# Design review: a minibinder against an Aerococcus DUF1795 protein

The starting design is an 82-residue minibinder that lays its β-strands and loops across a DUF1795 domain-containing protein from Aerococcus. All structures and outcomes here are computed predictions, and no binding has been measured.

Target sequence: MTGIVFTEEDKRLTVDILGYEFKDLSANDDIFDRNWLKLEFSYSDSVKSFKQVDPCLLSFELGEIIESIHSLISGKKTAVLKKFTEPYLTLAITQIDHSYTFQISFVYDTKDNDWKEVCLCQTLNSEELKQLNLQLKDFFQRYPVR

Starting design: MAVFLRDREGKRRRITVLPNGIVRLPVQEDGETKILSAQISKDGELQLKNSSIDNPELAEALFDWLQDPEVVEAILEAFEAQ

Structure prediction before any mutation:
Amino acid sequence: MTGIVFTEEDKRLTVDILGYEFKDLSANDDIFDRNWLKLEFSYSDSVKSFKQVDPCLLSFELGEIIESIHSLISGKKTAVLKKFTEPYLTLAITQIDHSYTFQISFVYDTKDNDWKEVCLCQTLNSEELKQLNLQLKDFFQRYPVR
Amino acid sequence: MAVFLRDREGKRRRITVLPNGIVRLPVQEDGETKILSAQISKDGELQLKNSSIDNPELAEALFDWLQDPEVVEAILEAFEAQ
Repeated sequence: MTGIVFTEEDKRLTVDILGYEFKDLSANDDIFDRNWLKLEFSYSDSVKSFKQVDPCLLSFELGEIIESIHSLISGKKTAVLKKFTEPYLTLAITQIDHSYTFQISFVYDTKDNDWKEVCLCQTLNSEELKQLNLQLKDFFQRYPVR
Repeated sequence: MAVFLRDREGKRRRITVLPNGIVRLPVQEDGETKILSAQISKDGELQLKNSSIDNPELAEALFDWLQDPEVVEAILEAFEAQ
């Protein structure tokens, strides 16, 4: 399975999950350390292109995203803002009429101890949002909470 | 809870203190963010728990820095505030 692709105009972001950061469970009894997932961010636009690997997502946070998207699809909510334990990634989804405005941003580190942010906004219809959630569920099945 | 400090070389560091006393330090190594993870006790003692840093000298230097009294005090304050 390839990563999840987000596009807006000339911007393209691919997010993939490479695995758990700490693979050896016998040496690790901490619920947070057992569940950090390495995300690979591949970003390009007309000006720049870069790739960054960051263990910034907890497996149970992935589960929470899946539940949040389900709440949007089922009509229980019209907006979701996911606050992550590590603030490198932000995710907001807002329903407008029959569409969903999906905003994703992440912060990357530069050489001079400066942080920069890239942001994409993509509108999805209901079917596209369901397909996104199926991709997330596939990741979660491969990288469940341990 | 985030704690922002400058290390011994003046580089800005962010430390995440988790409710169970795990202290997480993200470290940039070879274009990838790695984790140094330690446990803090209520009396301020740190014990290394995990590290994905490939360079052992870097991991050792950063873990030693975490044990500086000023750093431990900030970490404990964040831990006790939770």

The target surface mixes acidic and aromatic side chains. Binder Arg14, Thr16 and Arg24 converge on target Glu86, while binder Leu18, Pro19 and Asn20 gather around target Phe32. Binder Thr33 pairs its backbone with that of target Val53, and binder Ile35, Asn50 and Ser52 cover the region around target Glu21 and Phe22. Each trial makes one or more swaps in the incumbent, the best design so far, and is judged against it.

## Trial 1: Asn50→Ile

Binder Asn50, on strand 5, rests against target Phe22 and hydrogen-bonds to target Asn28 and Asp33. With isoleucine, computed binding goes up sharply, and the variant becomes the incumbent. Ile50 touches the same residues without the hydrogen bonds, and binder Ser52 also meets Phe22. Better cover of that ring may explain the gain in this background.

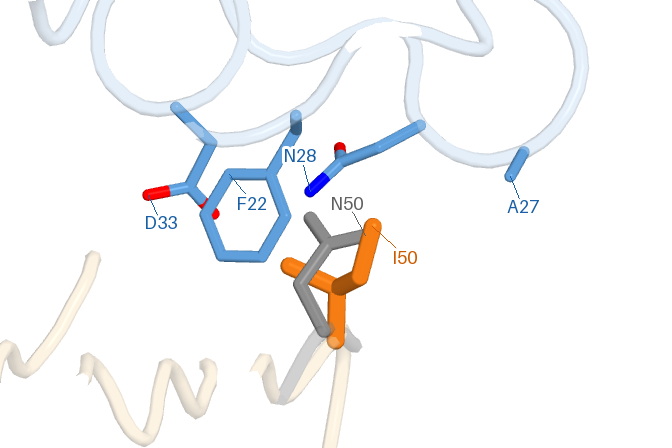
Asn50→Ile, with the old side chain in gray, the new one in orange, and target Phe22, Asn28 and Asp33 in blue. These views use one predicted model apiece and draw its polar contacts as dashes; the discussion ignores those that don't recur across predictions.

## Trial 2: Ile22→Arg

On strand 3, binder Ile22 lies against target Asp30. The swap to arginine is favored by the calculation and is carried forward. Arg22 keeps that contact and forms salt bridges with target Asp30 and Asp33. A positive charge probably suits this acidic patch better than a hydrocarbon does.

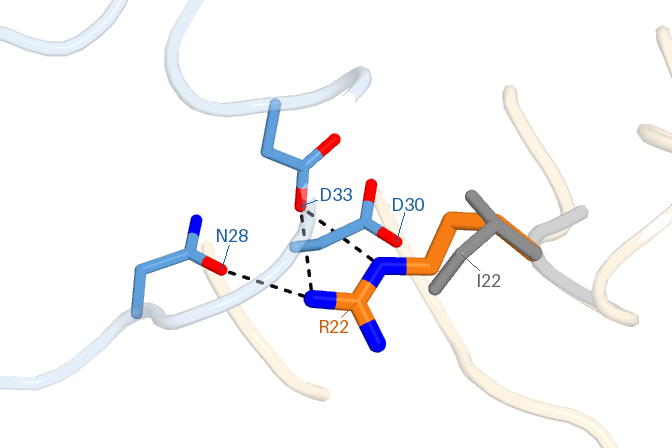
Ile22→Arg beside target Asn28, Asp30 and Asp33.

## Trial 3: Thr33→Tyr

Besides its backbone pairing with target Val53, binder Thr33 on strand 4 hydrogen-bonds to target Asp54 and touches Pro55. Predicted affinity is much lower with tyrosine, so threonine stays. Tyr33 keeps the pairing and reaches target Gln52, but the Asp54 hydrogen bond disappears and the binder shifts. The rigid ring may be hard to accommodate here.

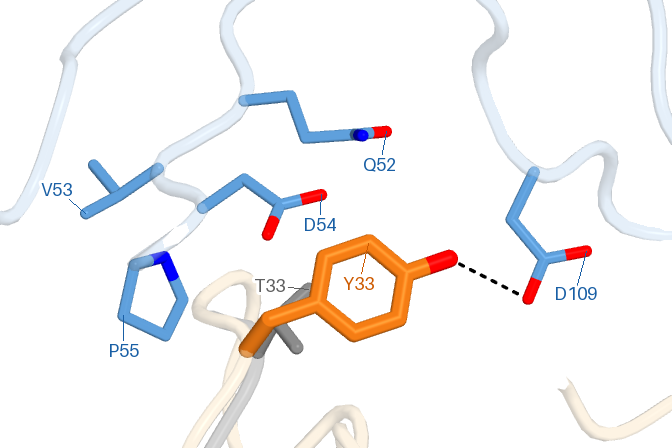
Thr33→Tyr with target Gln52, Val53, Asp54 and Pro55.

## Trial 4: Lys34→Ala

Binder Lys34, on strand 4, only grazes target Glu21. Alanine is strongly disfavored by the calculation and is dropped. The variant cannot be placed on the target with confidence. So faint a contact does not explain this, although the lysine might support the binder's fold or its general attraction to an acidic surface.

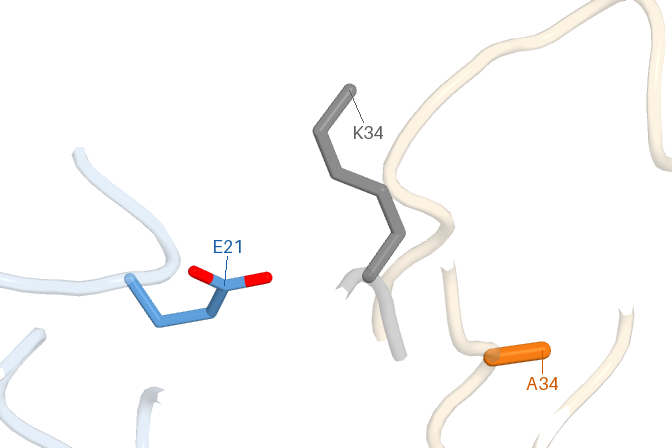
Lys34→Ala near target Glu21, with the variant superimposed on the earlier design's pose.

## Trial 5: Thr33→Arg

Binder Thr33, lying along target Val53, Asp54 and Pro55, now becomes arginine. Computed binding is about unchanged, and the incumbent stands. Arg33 preserves the backbone pairing and forms salt bridges with target Asp54 and Asp109, while binder Ser52 loses its hold on target Glu21 and Phe22. A flexible chain seems to fit better than tyrosine's ring, with gains and losses perhaps cancelling.

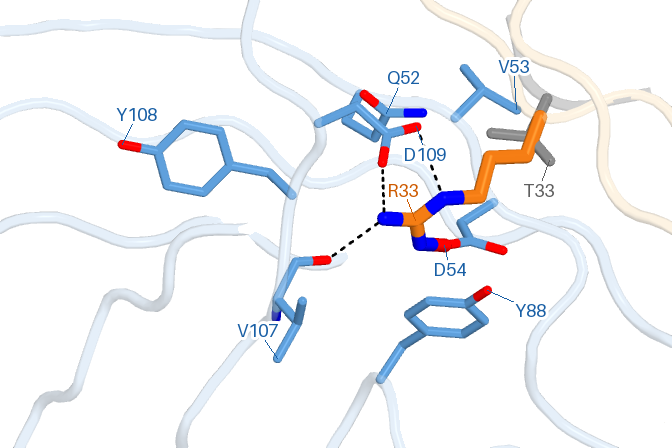
Thr33→Arg among target Val53, Asp54, Tyr88, Val107 and Asp109.

## Trial 6: Ser51→Asp

Binder Ser51, on strand 5, makes only glancing contact with target Phe22. The predicted effect of aspartate is negative, and serine is retained. Asp51 finds no lasting partner, and binder Ser37 and Ser52 lose their hydrogen bonds to target Asp33 and Glu21. Added negative charge may unsettle these neighbors on an already acidic face.

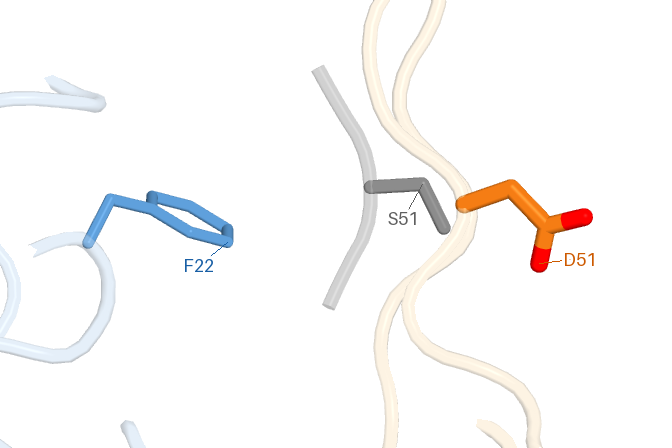
Ser51→Asp near target Phe22.

## Trial 7: Lys11→Glu and Arg24→Leu

Binder Lys11, on strand 2, brushes target Asn113. Binder Arg24, on strand 3, leans on target Trp36, hydrogen-bonds to the Pro55 backbone and forms a salt bridge with Glu86. With both swaps, computed binding goes down steeply, and neither is kept. Glu11 remains marginal, while Leu24 retains only the Trp36 contact. Losing the arginine's polar interactions is a plausible cause, but the swaps are not tested separately.

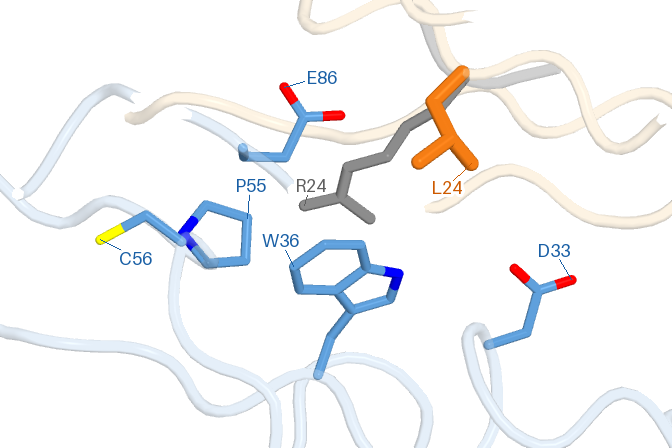
Arg24→Leu with target Trp36, Pro55 and Glu86.

## Trial 8: Asn20→Trp

From a binder loop, Asn20 hydrogen-bonds to target Asp30 and sits against Phe32. Tryptophan lowers predicted affinity and is set aside. Its ring contacts target Ile31 and Phe32, but the bond to Asp30 is gone. Extra nonpolar surface apparently does not repay that loss.

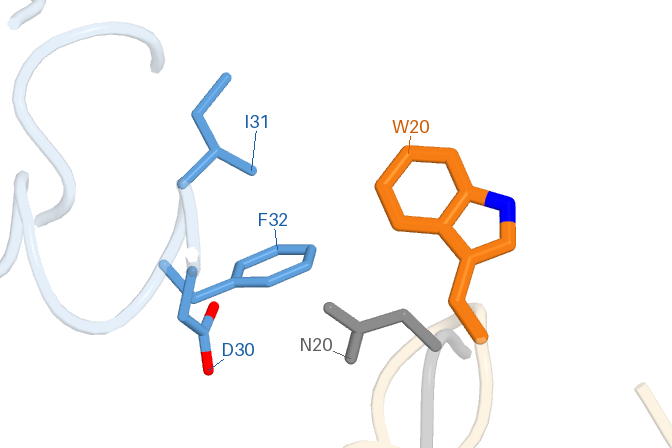
Asn20→Trp beside target Asp30, Ile31 and Phe32.

## Trial 9: Arg22→His and Thr33→His

Binder Arg22 pairs with target Asp30 and Asp33, and binder Thr33 runs along target Val53 to Pro55. Histidine at both positions has a strongly negative predicted effect, leaving the incumbent in place. His22 hydrogen-bonds to Asp30 but makes no salt bridge. His33 keeps the bonds to Val53 and Asp54 and reaches target Gln52 and Trp115. Lost charge at 22, a ring at 33, or both could be responsible.

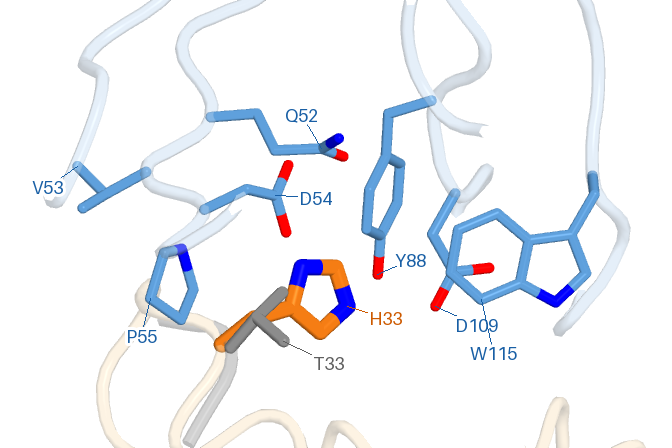
Thr33→His with target Gln52, Val53, Asp54 and Trp115.

## Trial 10: Ser52→Glu

Binder Ser52, in a loop, hydrogen-bonds to target Glu21 and touches Phe22. The calculation disfavors glutamate, so the swap is discarded. Glu52 still touches both residues, but it puts a negative charge beside Glu21 where the hydrogen bond used to be. Repulsion is the likely cost.

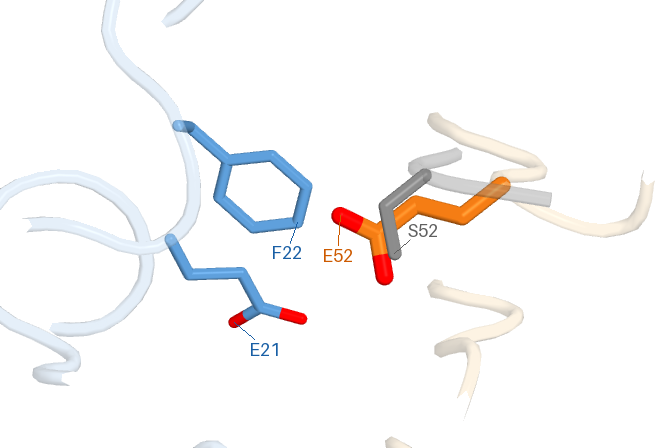
Ser52→Glu next to target Glu21 and Phe22.

## Trial 11: Ile50→Tyr

In the incumbent, binder Ile50 rests on target Phe22. Predicted affinity is lower with tyrosine, which is not adopted. Tyr50 still meets Phe22, but the binder moves: its Ile35 leaves that ring, and its Ser37 and Ser52 lose their hydrogen bonds. The larger side chain seems to disturb the fit more than new salt bridges elsewhere can offset.

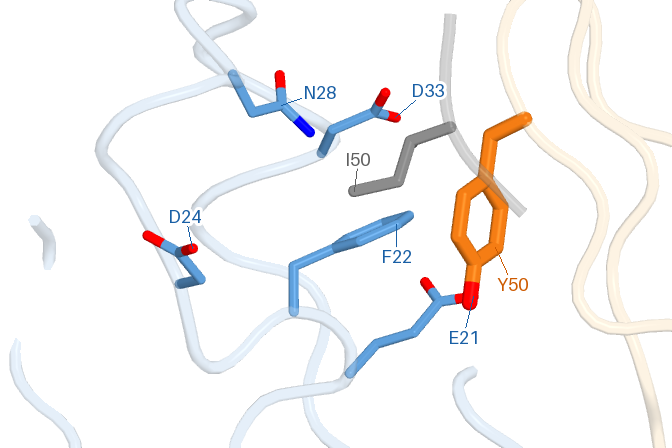
Ile50→Tyr with target Glu21, Phe22, Asn28 and Asp33.

## Trial 12: Gln28→Asp and Ile50→Asn

Binder Gln28, on strand 3, has no consistent target contact, while binder Ile50 touches target Phe22. Together the swaps have a positive predicted effect, and both enter the incumbent. Asp28 also lacks a steady partner. The restored Asn50 contacts target Phe22 and Leu25 and hydrogen-bonds to Asp33, and binder Arg22 now also nestles against Asp33.

This undoes the swap of trial 1, so the preference at position 50 may depend on the rest of the binder, which now includes Arg22 and Asp28. Neither swap can be credited alone.

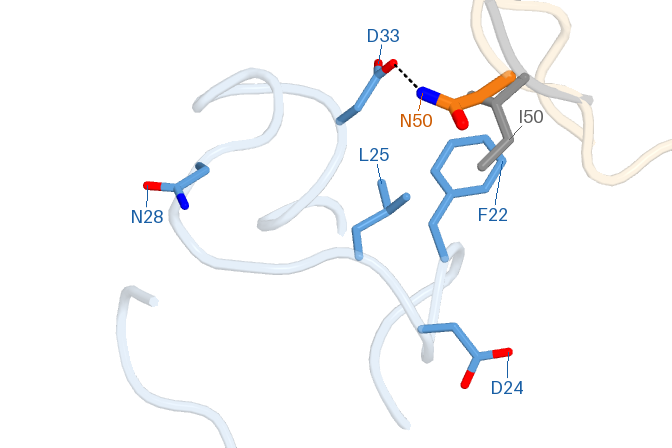
Ile50→Asn among target Phe22, Leu25, Asn28 and Asp33.

## Trial 13: Pro19→Leu

Binder Pro19 sits in a loop against target Phe32. Leucine leaves predicted affinity about where it was, and proline stays. Leu19 makes no persistent contact with the target, which suggests that this position's share of the Phe32 contact matters little.

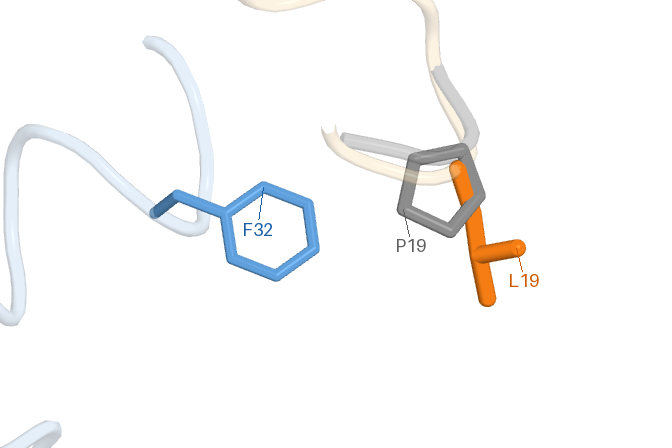
Pro19→Leu near target Phe32.

## Trial 14: Ile35→Asn

On strand 4, binder Ile35 touches target Glu21, Phe22, Trp36 and Pro55. The predicted effect of asparagine is neutral, so the incumbent is unchanged. Asn35 trades that packing for a hydrogen bond to Glu21, which also gains a salt bridge from binder Arg24. The polar gains may balance the lost nonpolar contact.

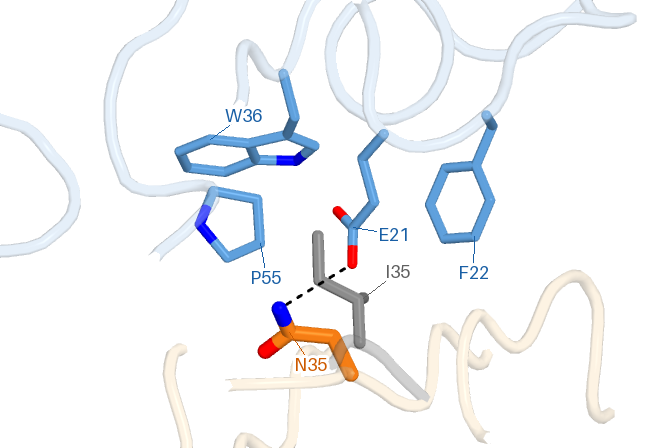
Ile35→Asn with target Glu21, Phe22, Trp36 and Pro55.

## Trial 15: Asn20→Ala

Binder Asn20, the loop partner of target Asp30 and Phe32, is changed to alanine. Computed binding goes down by a large margin, and the swap is rejected. Ala20 holds neither residue, and binder Arg22 loses its salt bridge to target Asp33. Since tryptophan keeps the Phe32 contact and costs less, both the hydrogen bond and the packing probably matter.

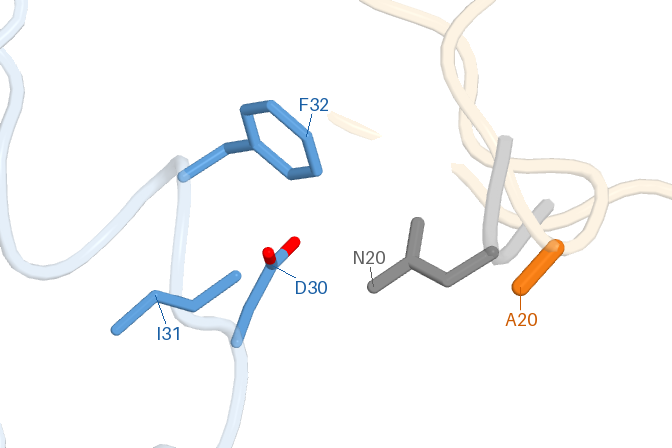
Asn20→Ala beside target Asp30, Ile31 and Phe32.

## Trial 16: Arg14→Tyr

Binder Arg14, on strand 2, forms a salt bridge with target Glu86 and lies against Pro87. The calculation shows no real preference between it and tyrosine, and arginine remains. Tyr14 hydrogen-bonds to Glu86 and contacts target Pro87, Tyr88 and Trp115. These interactions appear to make up for the missing charge.

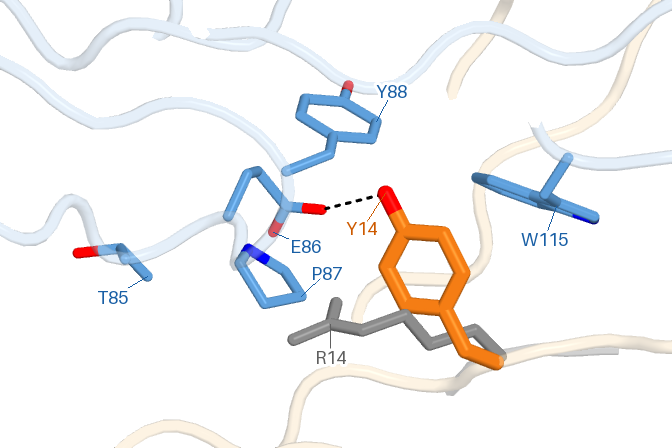
Arg14→Tyr with target Glu86, Pro87, Tyr88 and Trp115.

## Trial 17: Pro19→Val

Valine replaces binder Pro19, the loop residue resting on target Phe32. Computed binding holds roughly level, and the swap is not taken up. Val19 keeps the contact that leucine loses, yet the two fare alike, again pointing to a tolerant position.

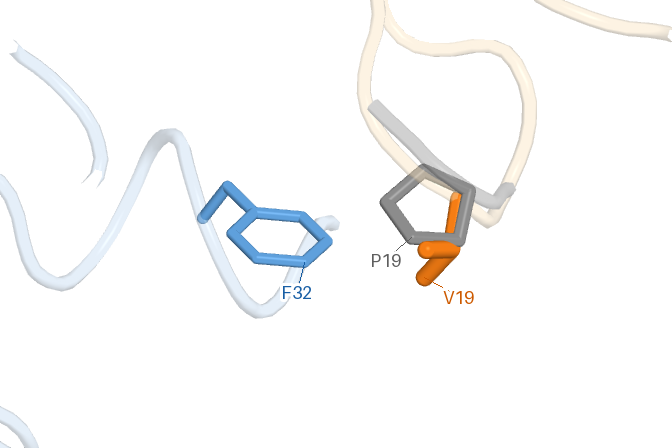
Pro19→Val next to target Phe32.

## Trial 18: Asn50→Ser

Binder Asn50 touches target Phe22 and Leu25 and hydrogen-bonds to Asp33. Serine is disfavored by the calculation, so asparagine stays. Ser50 keeps Phe22 and bonds to target Asn28, but gives up Leu25 and Asp33. It is probably too short to span the site.

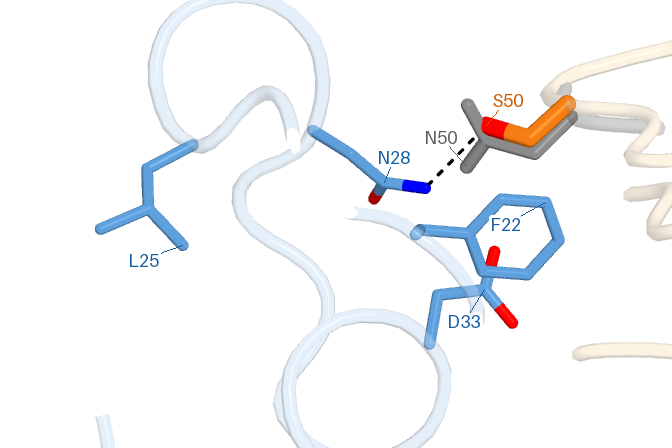
Asn50→Ser among target Phe22, Leu25, Asn28 and Asp33.

## Trial 19: Arg22→Met

Binder Arg22 lies against target Asp30 and Asp33 and forms salt bridges with them. With methionine, predicted affinity is lower, and arginine is retained. Met22 only touches Asp30, much as the original isoleucine does. Length without charge seems insufficient here.

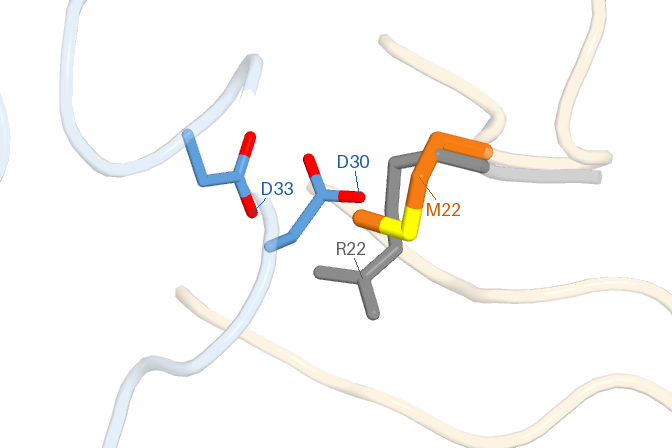
Arg22→Met beside target Asp30 and Asp33.

## The resulting design: Ile22→Arg and Gln28→Asp

The best design is the incumbent from trial 12. It differs from the start only by Ile22→Arg and Gln28→Asp, since position 50 returns to asparagine. Its predicted affinity is much higher than the starting design's, and its interface is modelled with confidence.

Final design: MAVFLRDREGKRRRITVLPNGRVRLPVDEDGETKILSAQISKDGELQLKNSSIDNPELAEALFDWLQDPEVVEAILEAFEAQ

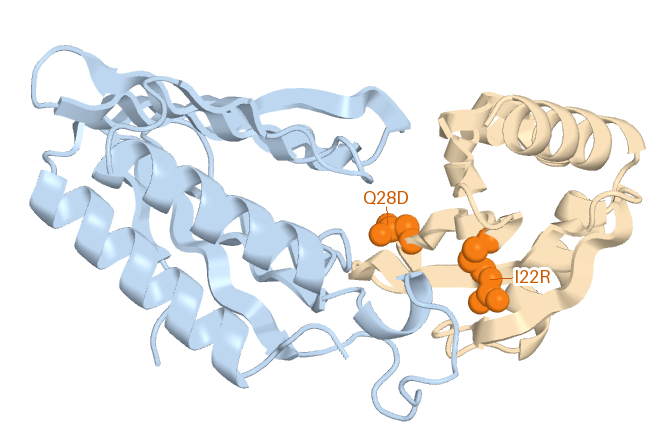
The whole final complex, with the target in pale blue, the binder in pale orange, and the changed side chains, Arg22 and Asp28, as orange spheres.

## What this target wants from a binder

The clearest predicted preferences lie around target Asp30, Phe32 and Asp33. The predictions favor arginine at binder position 22 to pair with the aspartates, and asparagine at 20 to bond with Asp30 while touching Phe32. They also favor keeping binder Arg24 against target Trp36 and Glu86, though that evidence comes from a double swap, and binder Lys34, for reasons its contacts do not reveal.

At binder position 50, the predictions favor a medium-sized side chain on target Phe22, either isoleucine or asparagine depending on context, over tyrosine or serine. Binder position 33 pairs its backbone with target Val53 and accepts threonine or arginine. There is more freedom at binder positions 14, 19 and 35, where the swaps tried leave computed binding about the same.

The predictions argue against acidic side chains at binder positions 51 and 52, rings at 33, and removing the charge at 22. Added contacts alone are a poor guide, because several variants gain them while loosening existing hydrogen bonds and end with no higher predicted affinity.